# Editing a minibinder against a Pectobacterium DUF2732 family protein

The target is a DUF2732 family protein from Pectobacterium, possibly a single domain of it: DYMHMYKTVGQAMHRKGRNEIAQSMLSHAKAEAKADAHVSFSCRLNDLATHASIHELNNVEIIELLRQEADTFYNSRLDIQEAM

The starting design is a 93-residue minibinder: SVENLRELISIAVQRYFWYKDFMLEDGEEDEESEEAIREFLRKLFTVVRLALKQLLNSPELVKNAIEIAREELEDDPEVAEELIDVVYEAANN

Predicted starting complex, target first:
Amino acid sequence: DYMHMYKTVGQAMHRKGRNEIAQSMLSHAKAEAKADAHVSFSCRLNDLATHASIHELNNVEIIELLRQEADTFYNSRLDIQEAM
Amino acid sequence: SVENLRELISIAVQRYFWYKDFMLEDGEEDEESEEAIREFLRKLFTVVRLALKQLLNSPELVKNAIEIAREELEDDPEVAEELIDVVYEAANN
């Protein structure tokens, strides 16, 4: 259950200085994961808009693609948390 | 149809809220996170505009879209106004 421990990283208080290095590494890893996710989601939305425009997708098709992007985004968020 | 219109706006608003929560995890607000949210929102609304061009075929549906946007984004009126601008732009095409 490392995920539960890491999910509370922001709540872990650093009192003896022993956890400060670990917290700094975790914070940096979270920032990198967020930046990578942002780039990925941004590229995917650009690709979706281009695809929809070029292929003249109808509103039902666009709604479905947005729904699929929601699933991808949610799963990527969970993977980032689990890696931490 | 009104059903597809509401579904489109609702799923787009849910995407925005999920992304915003992801970027603002632990309640920290910084310029990088806020800029990322704005960039995501612009790209999301580009996709929404493409669907709205097909859905907004009457003044009644434009009115409905505006009402839905304000309802779904009542806690974020600035974003609601941005979506309303997208509605007007889509309706003019």
């Amino acid at each position: 259950d490392y995920m539960h421990m890491y999910k509370t990283v922001g709540q872990a208080m650093h009192r003896k200085g022993r956890n400060e290095i670990a917290q700094s590494m975790l914070s940096h890893a979270k920032a990198e994961a967020k930046a990578d996710a942002h780039v990925s989601f941004s590229c995917r939305l650009n690709d979706l808009a281009t695809h929809a425009s070029i292929h003249e997708l109808n509103n039902v098709e666009i709604i479905e693609l947005l729904r699929q992007e929601a699933d991808t985004f949610y799963n990527s968020r969970l993977d980032i948390q689990e890696a931490m | 149809s009104v059903e597809n219109l509401r579904e489109l706006i609702s799923i787009a608003v849910q995407r925005y809220f999920w992304y915003k929560d992801f970027m603002l995890e632990d309640g920290e607000e910084d310029e990088e996170s806020e800029e990322a949210i704005r960039e995501f929102l612009r790209k999301l609304f580009t996709v929404v505009r493409l669907a709205l061009k097909q859905l907004l075929n009457s003044p009644e549906l434009v009115k409905n879209a505006i009402e839905i946007a304000r309802e779904e984004l009542e806690d974020d009126p600035e974003v609601a106004e941005e979506l309303i601008d997208v509605v007007y732009e889509a309706a003019n095409n």

The site is mostly helical and runs from target S27 to I80. It includes a nonpolar stretch around L45, A49 and L66, aromatic residues such as H38 and F73, and a loop at L57 and N58. The binder meets it with helices 1 and 2, and every edit is to the binder. All structures and outcomes here are computed predictions, untested by experiment.

Trial 1. F22Y alters a helix 1 residue that lies against target K34, A37, F73 and R77, while E34Y alters a helix 2 residue with no steady target contact. The pair is predicted to be affinity-neutral and is not kept. Y22 retains these partners except F73, and binder Y34 stays off the interface, so the edits seem to add little.

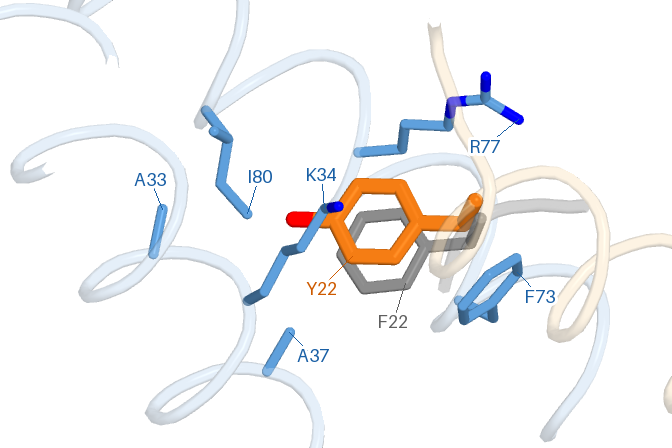
F22Y near target K34, A37, F73 and R77, with the old side chain gray, the new one orange and target residues blue. In every panel, a dashed line is a polar contact in that particular model; some don't hold up in repeat predictions, and the text doesn't count them.

Trial 2. Helix 1 is altered by L8F and R15S, where L8 touches target I63 and R15 touches target A70 and F73. The predicted grip loosens, and both edits are dropped. The variant has no reliable placement on the target. Phenylalanine may crowd I63, or serine may leave a gap.

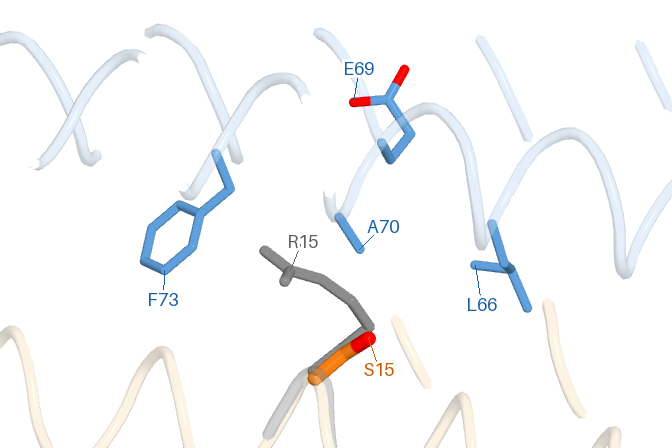
R15S near target A70 and F73, with the variant laid onto the earlier design's pose.

Trial 3. R15M is paired with Y19F, in helix 1, where Y19 hydrogen-bonds to target H38 and rests against H38 and F41. Together they appear to favor binding in the prediction, giving the best design so far. M15 meets target L66, E69 and A70, while F19 touches H38 without the hydrogen bond. An uncharged side chain may suit the largely nonpolar patch at position 15, though neither edit is isolated.

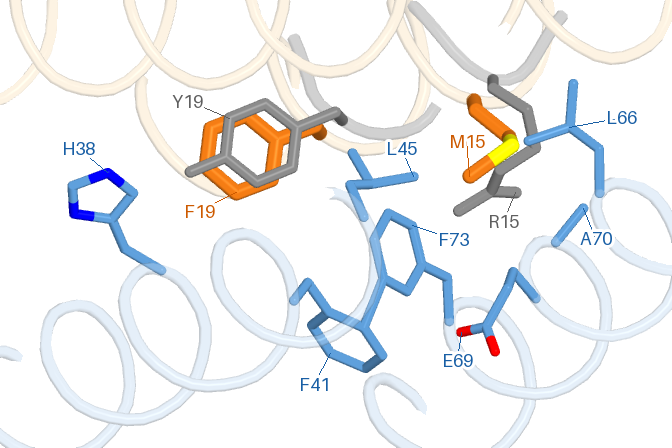
R15M and Y19F among target H38, F41, L66, E69, A70 and F73.

Trial 4. W18M replaces a helix 1 ring lying on target F73 and Y74, and R42Q changes a helix 2 residue with no lasting target contact. The complex is predicted to form more readily, and both edits are carried forward. M18 keeps both aromatic partners and adds target A70, while binder E39 regains a hydrogen bond to target H38. Q42 remains off the interface. Flexible methionine may fit better than tryptophan, but R42Q could also contribute.

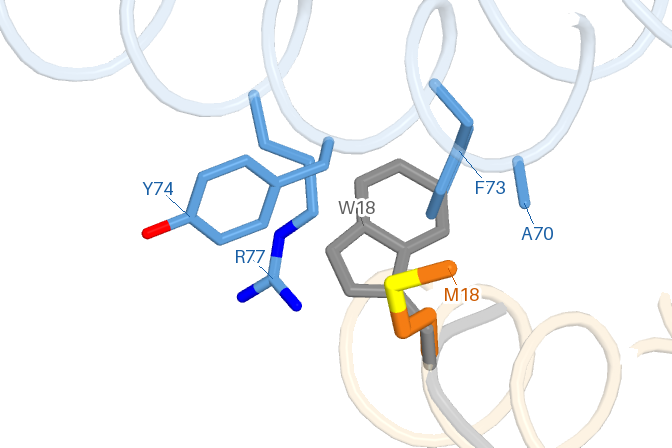
W18M beside target A70, F73 and Y74.

Trial 5. L8V shortens the residue touching target I63. Q54I replaces a helix 2 glutamine that lies along target N58 and N59 and hydrogen-bonds to the backbone of L57 and N59. The pair is predicted to reduce affinity greatly and is discarded. No dependable binding arrangement emerges. Isoleucine cannot make those hydrogen bonds, a plausible cause, although valine may also fall short of I63.

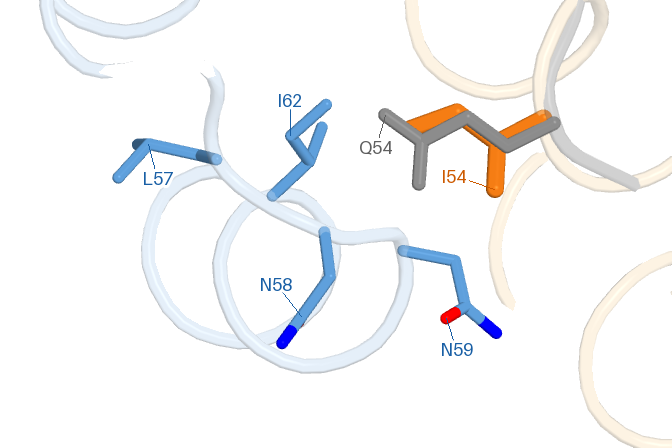
Q54I beside target L57, N58 and N59.

Trial 6. The binder is altered by F22Y alone, with F22 now touching target A33, K34, A37, R77 and I80. The modelled grip stays about as it was, so F22 remains. Tyrosine trades A33 and I80 for target F73, suggesting that either ring serves here.

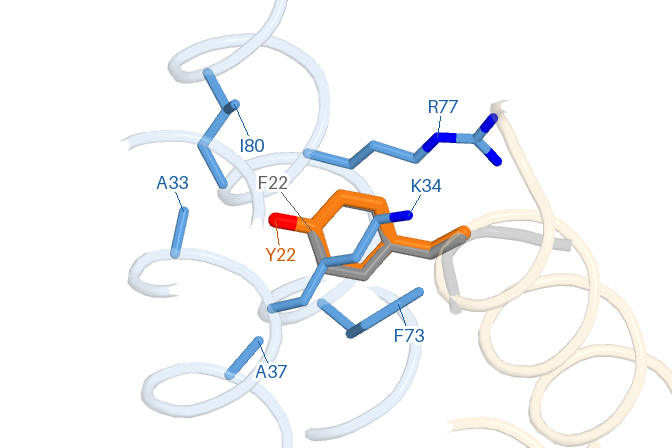
F22Y amid target A33, K34, A37, F73, R77 and I80.

Trial 7. F19L removes a ring that contacts target H38 and F73. Taken on its own, it appears binding-neutral in the prediction and is not adopted. L19 keeps only F73, while the backbone of binder A36 gains a hydrogen bond to H38. Position 19 apparently does not require an aromatic side chain.

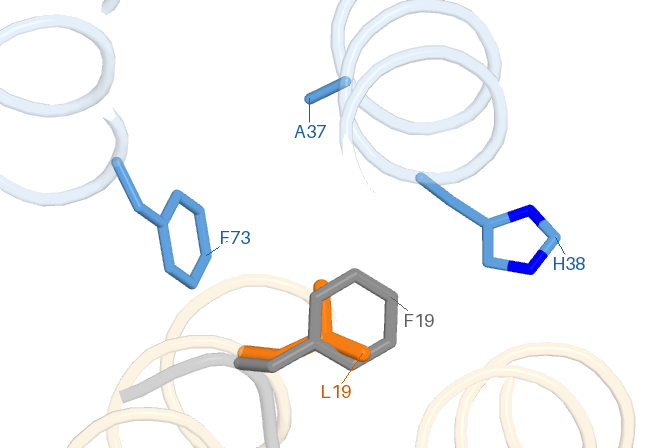
F19L near target H38 and F73.

Trial 8. F19V shrinks the same side chain, and E39R reverses the charge of the helix 2 residue hydrogen-bonded to target H38. The complex is predicted to form less readily, and neither edit is kept. V19 touches target F41 and F73, but R39 finds no steady partner. The lost hydrogen bond may matter, as may valine's small size and poor helix propensity.

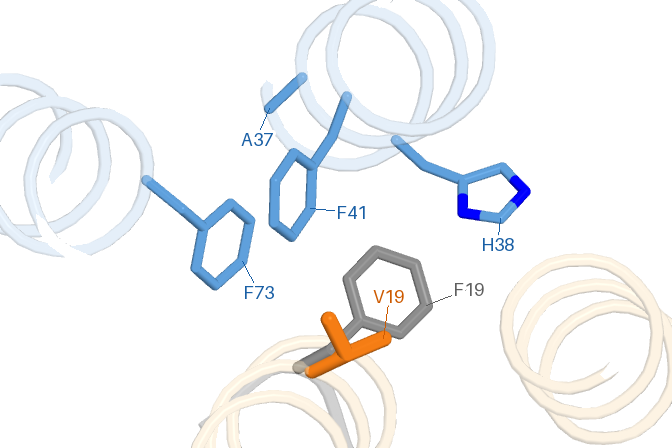
F19V near target H38, F41 and F73.

Trial 9. E7A trims a helix 1 residue that touches target I63 and forms a salt bridge with target R67. The change is predicted to be affinity-neutral, leaving the best design so far unchanged. A7 still reaches I63, and binder I11 picks up target A70. The salt bridge seems dispensable, perhaps because water competes for the charges.

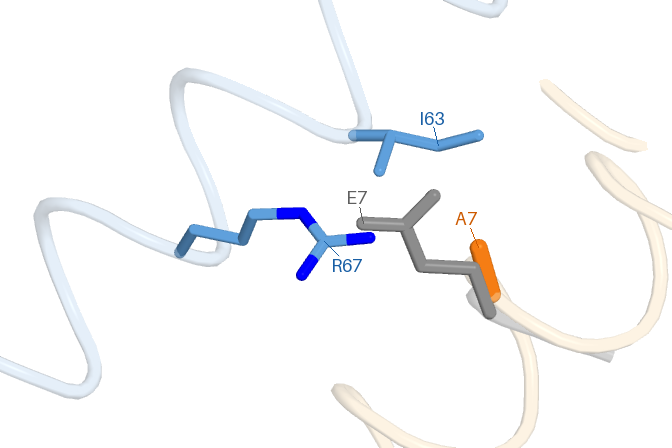
E7A beside target I63 and R67.

Trial 10. E7D shortens the acid paired with target R67, and F19Y restores a hydroxyl to the ring against target H38 and F73. The computed grip is essentially unchanged, and the pair is set aside. D7 preserves the salt bridge, and Y19 hydrogen-bonds to H38. That bond brings no evident gain, possibly because it only replaces bonds to water.

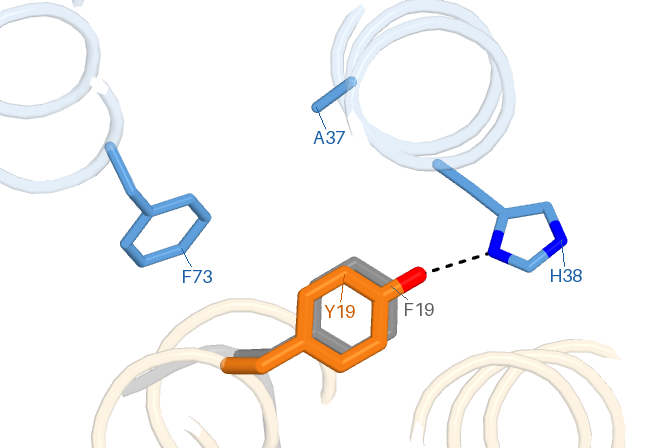
F19Y near target H38 and F73.

Trial 11. F19T again replaces the ring against target H38 and F73, while A51S alters a helix 2 residue nestled against target N59 and I62. Together they are predicted to disfavor binding and are dropped. T19 keeps only F73, and S51 only I62. Since leucine at 19 also gives up H38 without penalty, added polarity or weaker helix formation at either position is a likelier cause.

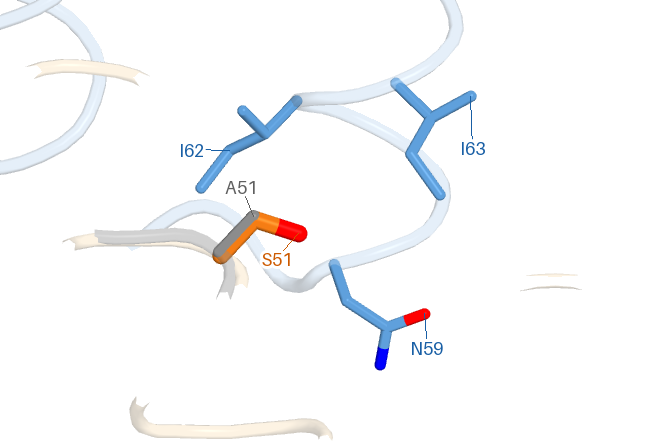
A51S beside target N59 and I62.

Trial 12. K43A shortens a helix 2 side chain lying across target S42, L45 and N46. The complex is expected to form about as readily, and K43 stays. A43 touches only L45, while binder M15 gains target L45 and binder T46 gains target A49. Either these compensate or the lysine contributes little.

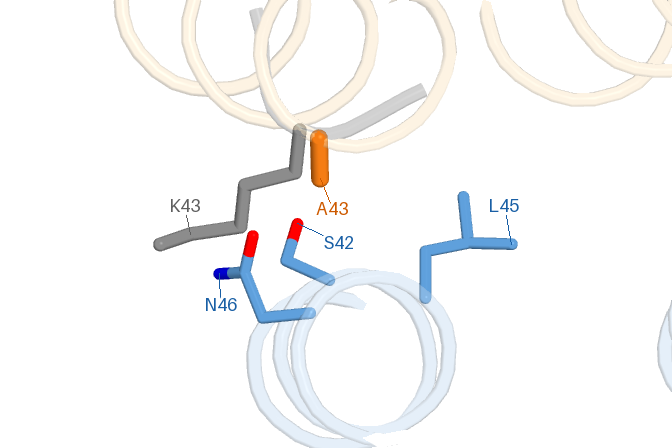
K43A near target S42, L45 and N46.

Trial 13. F22L removes the ring spanning target A33, K34, A37, R77 and I80, and A51L enlarges the residue against target N59 and I62. The pair is predicted to be strongly affinity-reducing and is discarded. The variant cannot be placed with confidence. Leucine may be too bulky at 51, cover too little at 22, or both.

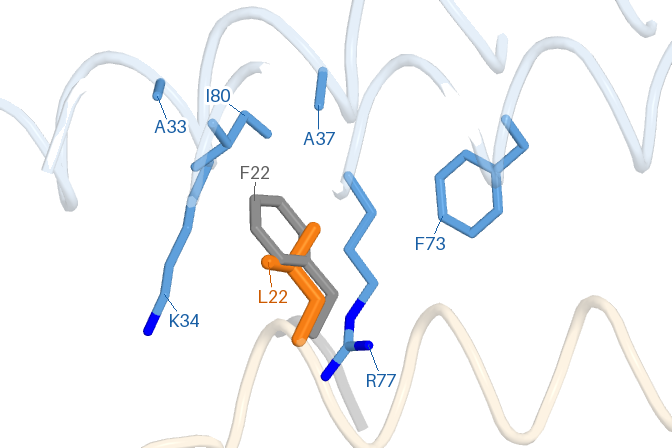
F22L amid target A33, K34, A37, R77 and I80.

Trial 14. The binder is altered by E39D, shortening the acid that hydrogen-bonds to target H38. Its predicted grip tightens, and this becomes the best design so far. D39 keeps that bond, rests against H38 and also hydrogen-bonds to target S42. The shorter side chain probably positions its carboxylate better, with less flexibility to lose on binding.

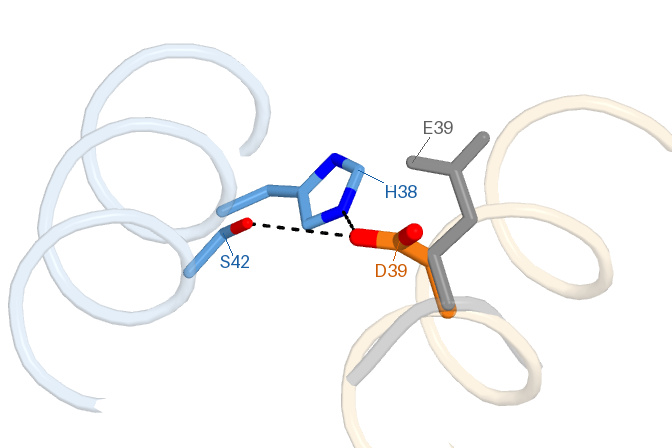
E39D beside target H38 and S42.

Trial 15. M15Y replaces the methionine on target L66, E69 and A70, and F22Y again alters the ring by target K34, A37 and R77. Together they appear to favor binding in the prediction, and both are kept. Y15 gives up L66 but spans target L45, E69, A70 and F73. Y22 trades target A33 and I80 for F73, and binder E25 gains a salt bridge with R77. Because F22Y was neutral earlier, the broad ring at 15 is the likelier source, though it is never tested alone.

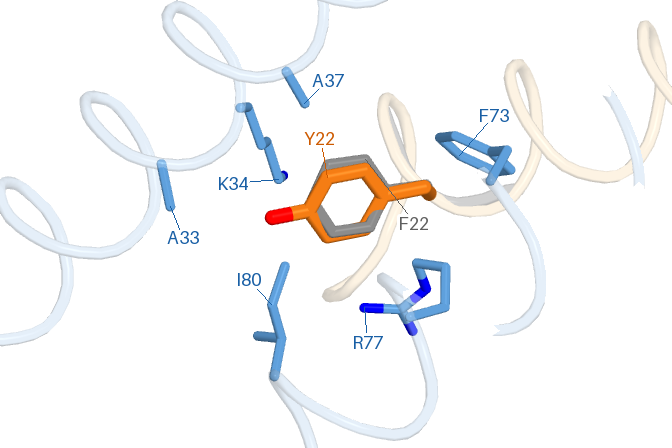
F22Y near target K34, A37, F73 and R77.

Trial 16. I11E puts a charge on a helix 1 residue touching target L66 and R67, and Y22Q replaces the ring against target K34, A37, F73 and R77. The complex is predicted to form less readily, and both edits are dropped. E11 forms a salt bridge with R67 but loses L66, while Q22 loses K34 and A37. The new charge pair seems unable to offset the lost nonpolar packing.

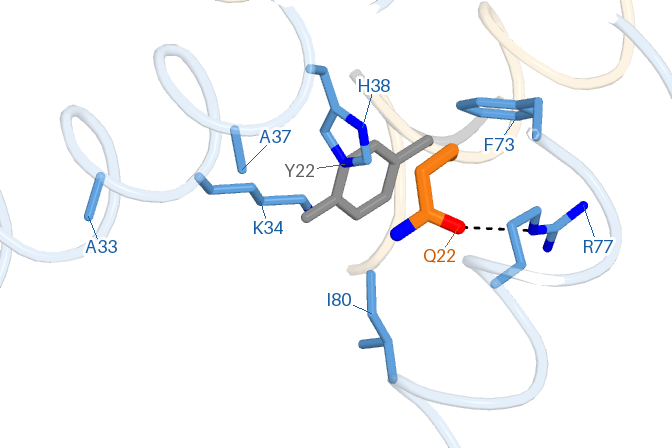
Y22Q near target K34, A37, F73 and R77.

The best design overall comes from trial 15 and carries R15Y, W18M, Y19F, F22Y, E39D and R42Q. It is predicted to bind far better than the start, with a confidently modelled interface. Its sequence is: SVENLRELISIAVQYYFMFKDYMLEDGEEDEESEEAIRDFLQKLFTVVRLALKQLLNSPELVKNAIEIAREELEDDPEVAEELIDVVYEAANN

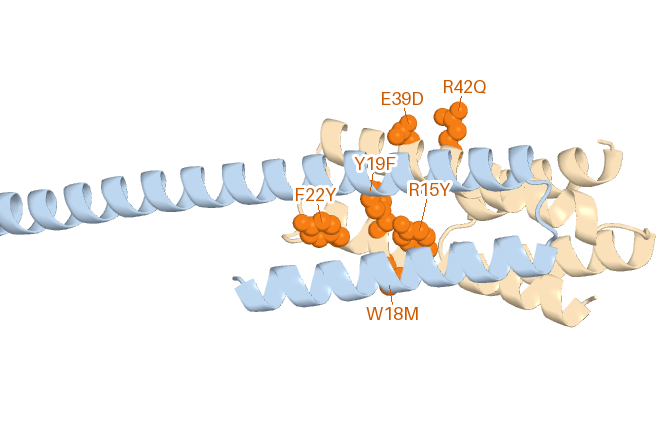
The whole final complex, with the target pale blue, the binder pale orange and side chains that differ from the start as orange spheres.

Against this target, the predictions favor broad, mostly nonpolar coverage from helix 1: tyrosine at 15, methionine at 18, a sizeable side chain such as phenylalanine or leucine at 19, and an aromatic ring at 22, all gathered around target F73. Binder L8, I11, L44 and V47 extend the packing to target I63, L66 and L45. On helix 2, the predictions favor aspartate at 39 for target H38, and support keeping alanine at 51 and glutamine at 54 for the target loop and adjoining N59. The charges at binder positions 7 and 43 each appear optional.

Edits to avoid, with the caution that each was tried only in a pair, are phenylalanine or valine at 8, glutamate at 11, serine at 15, valine or threonine at 19, leucine or glutamine at 22, arginine at 39, serine or leucine at 51, and isoleucine at 54.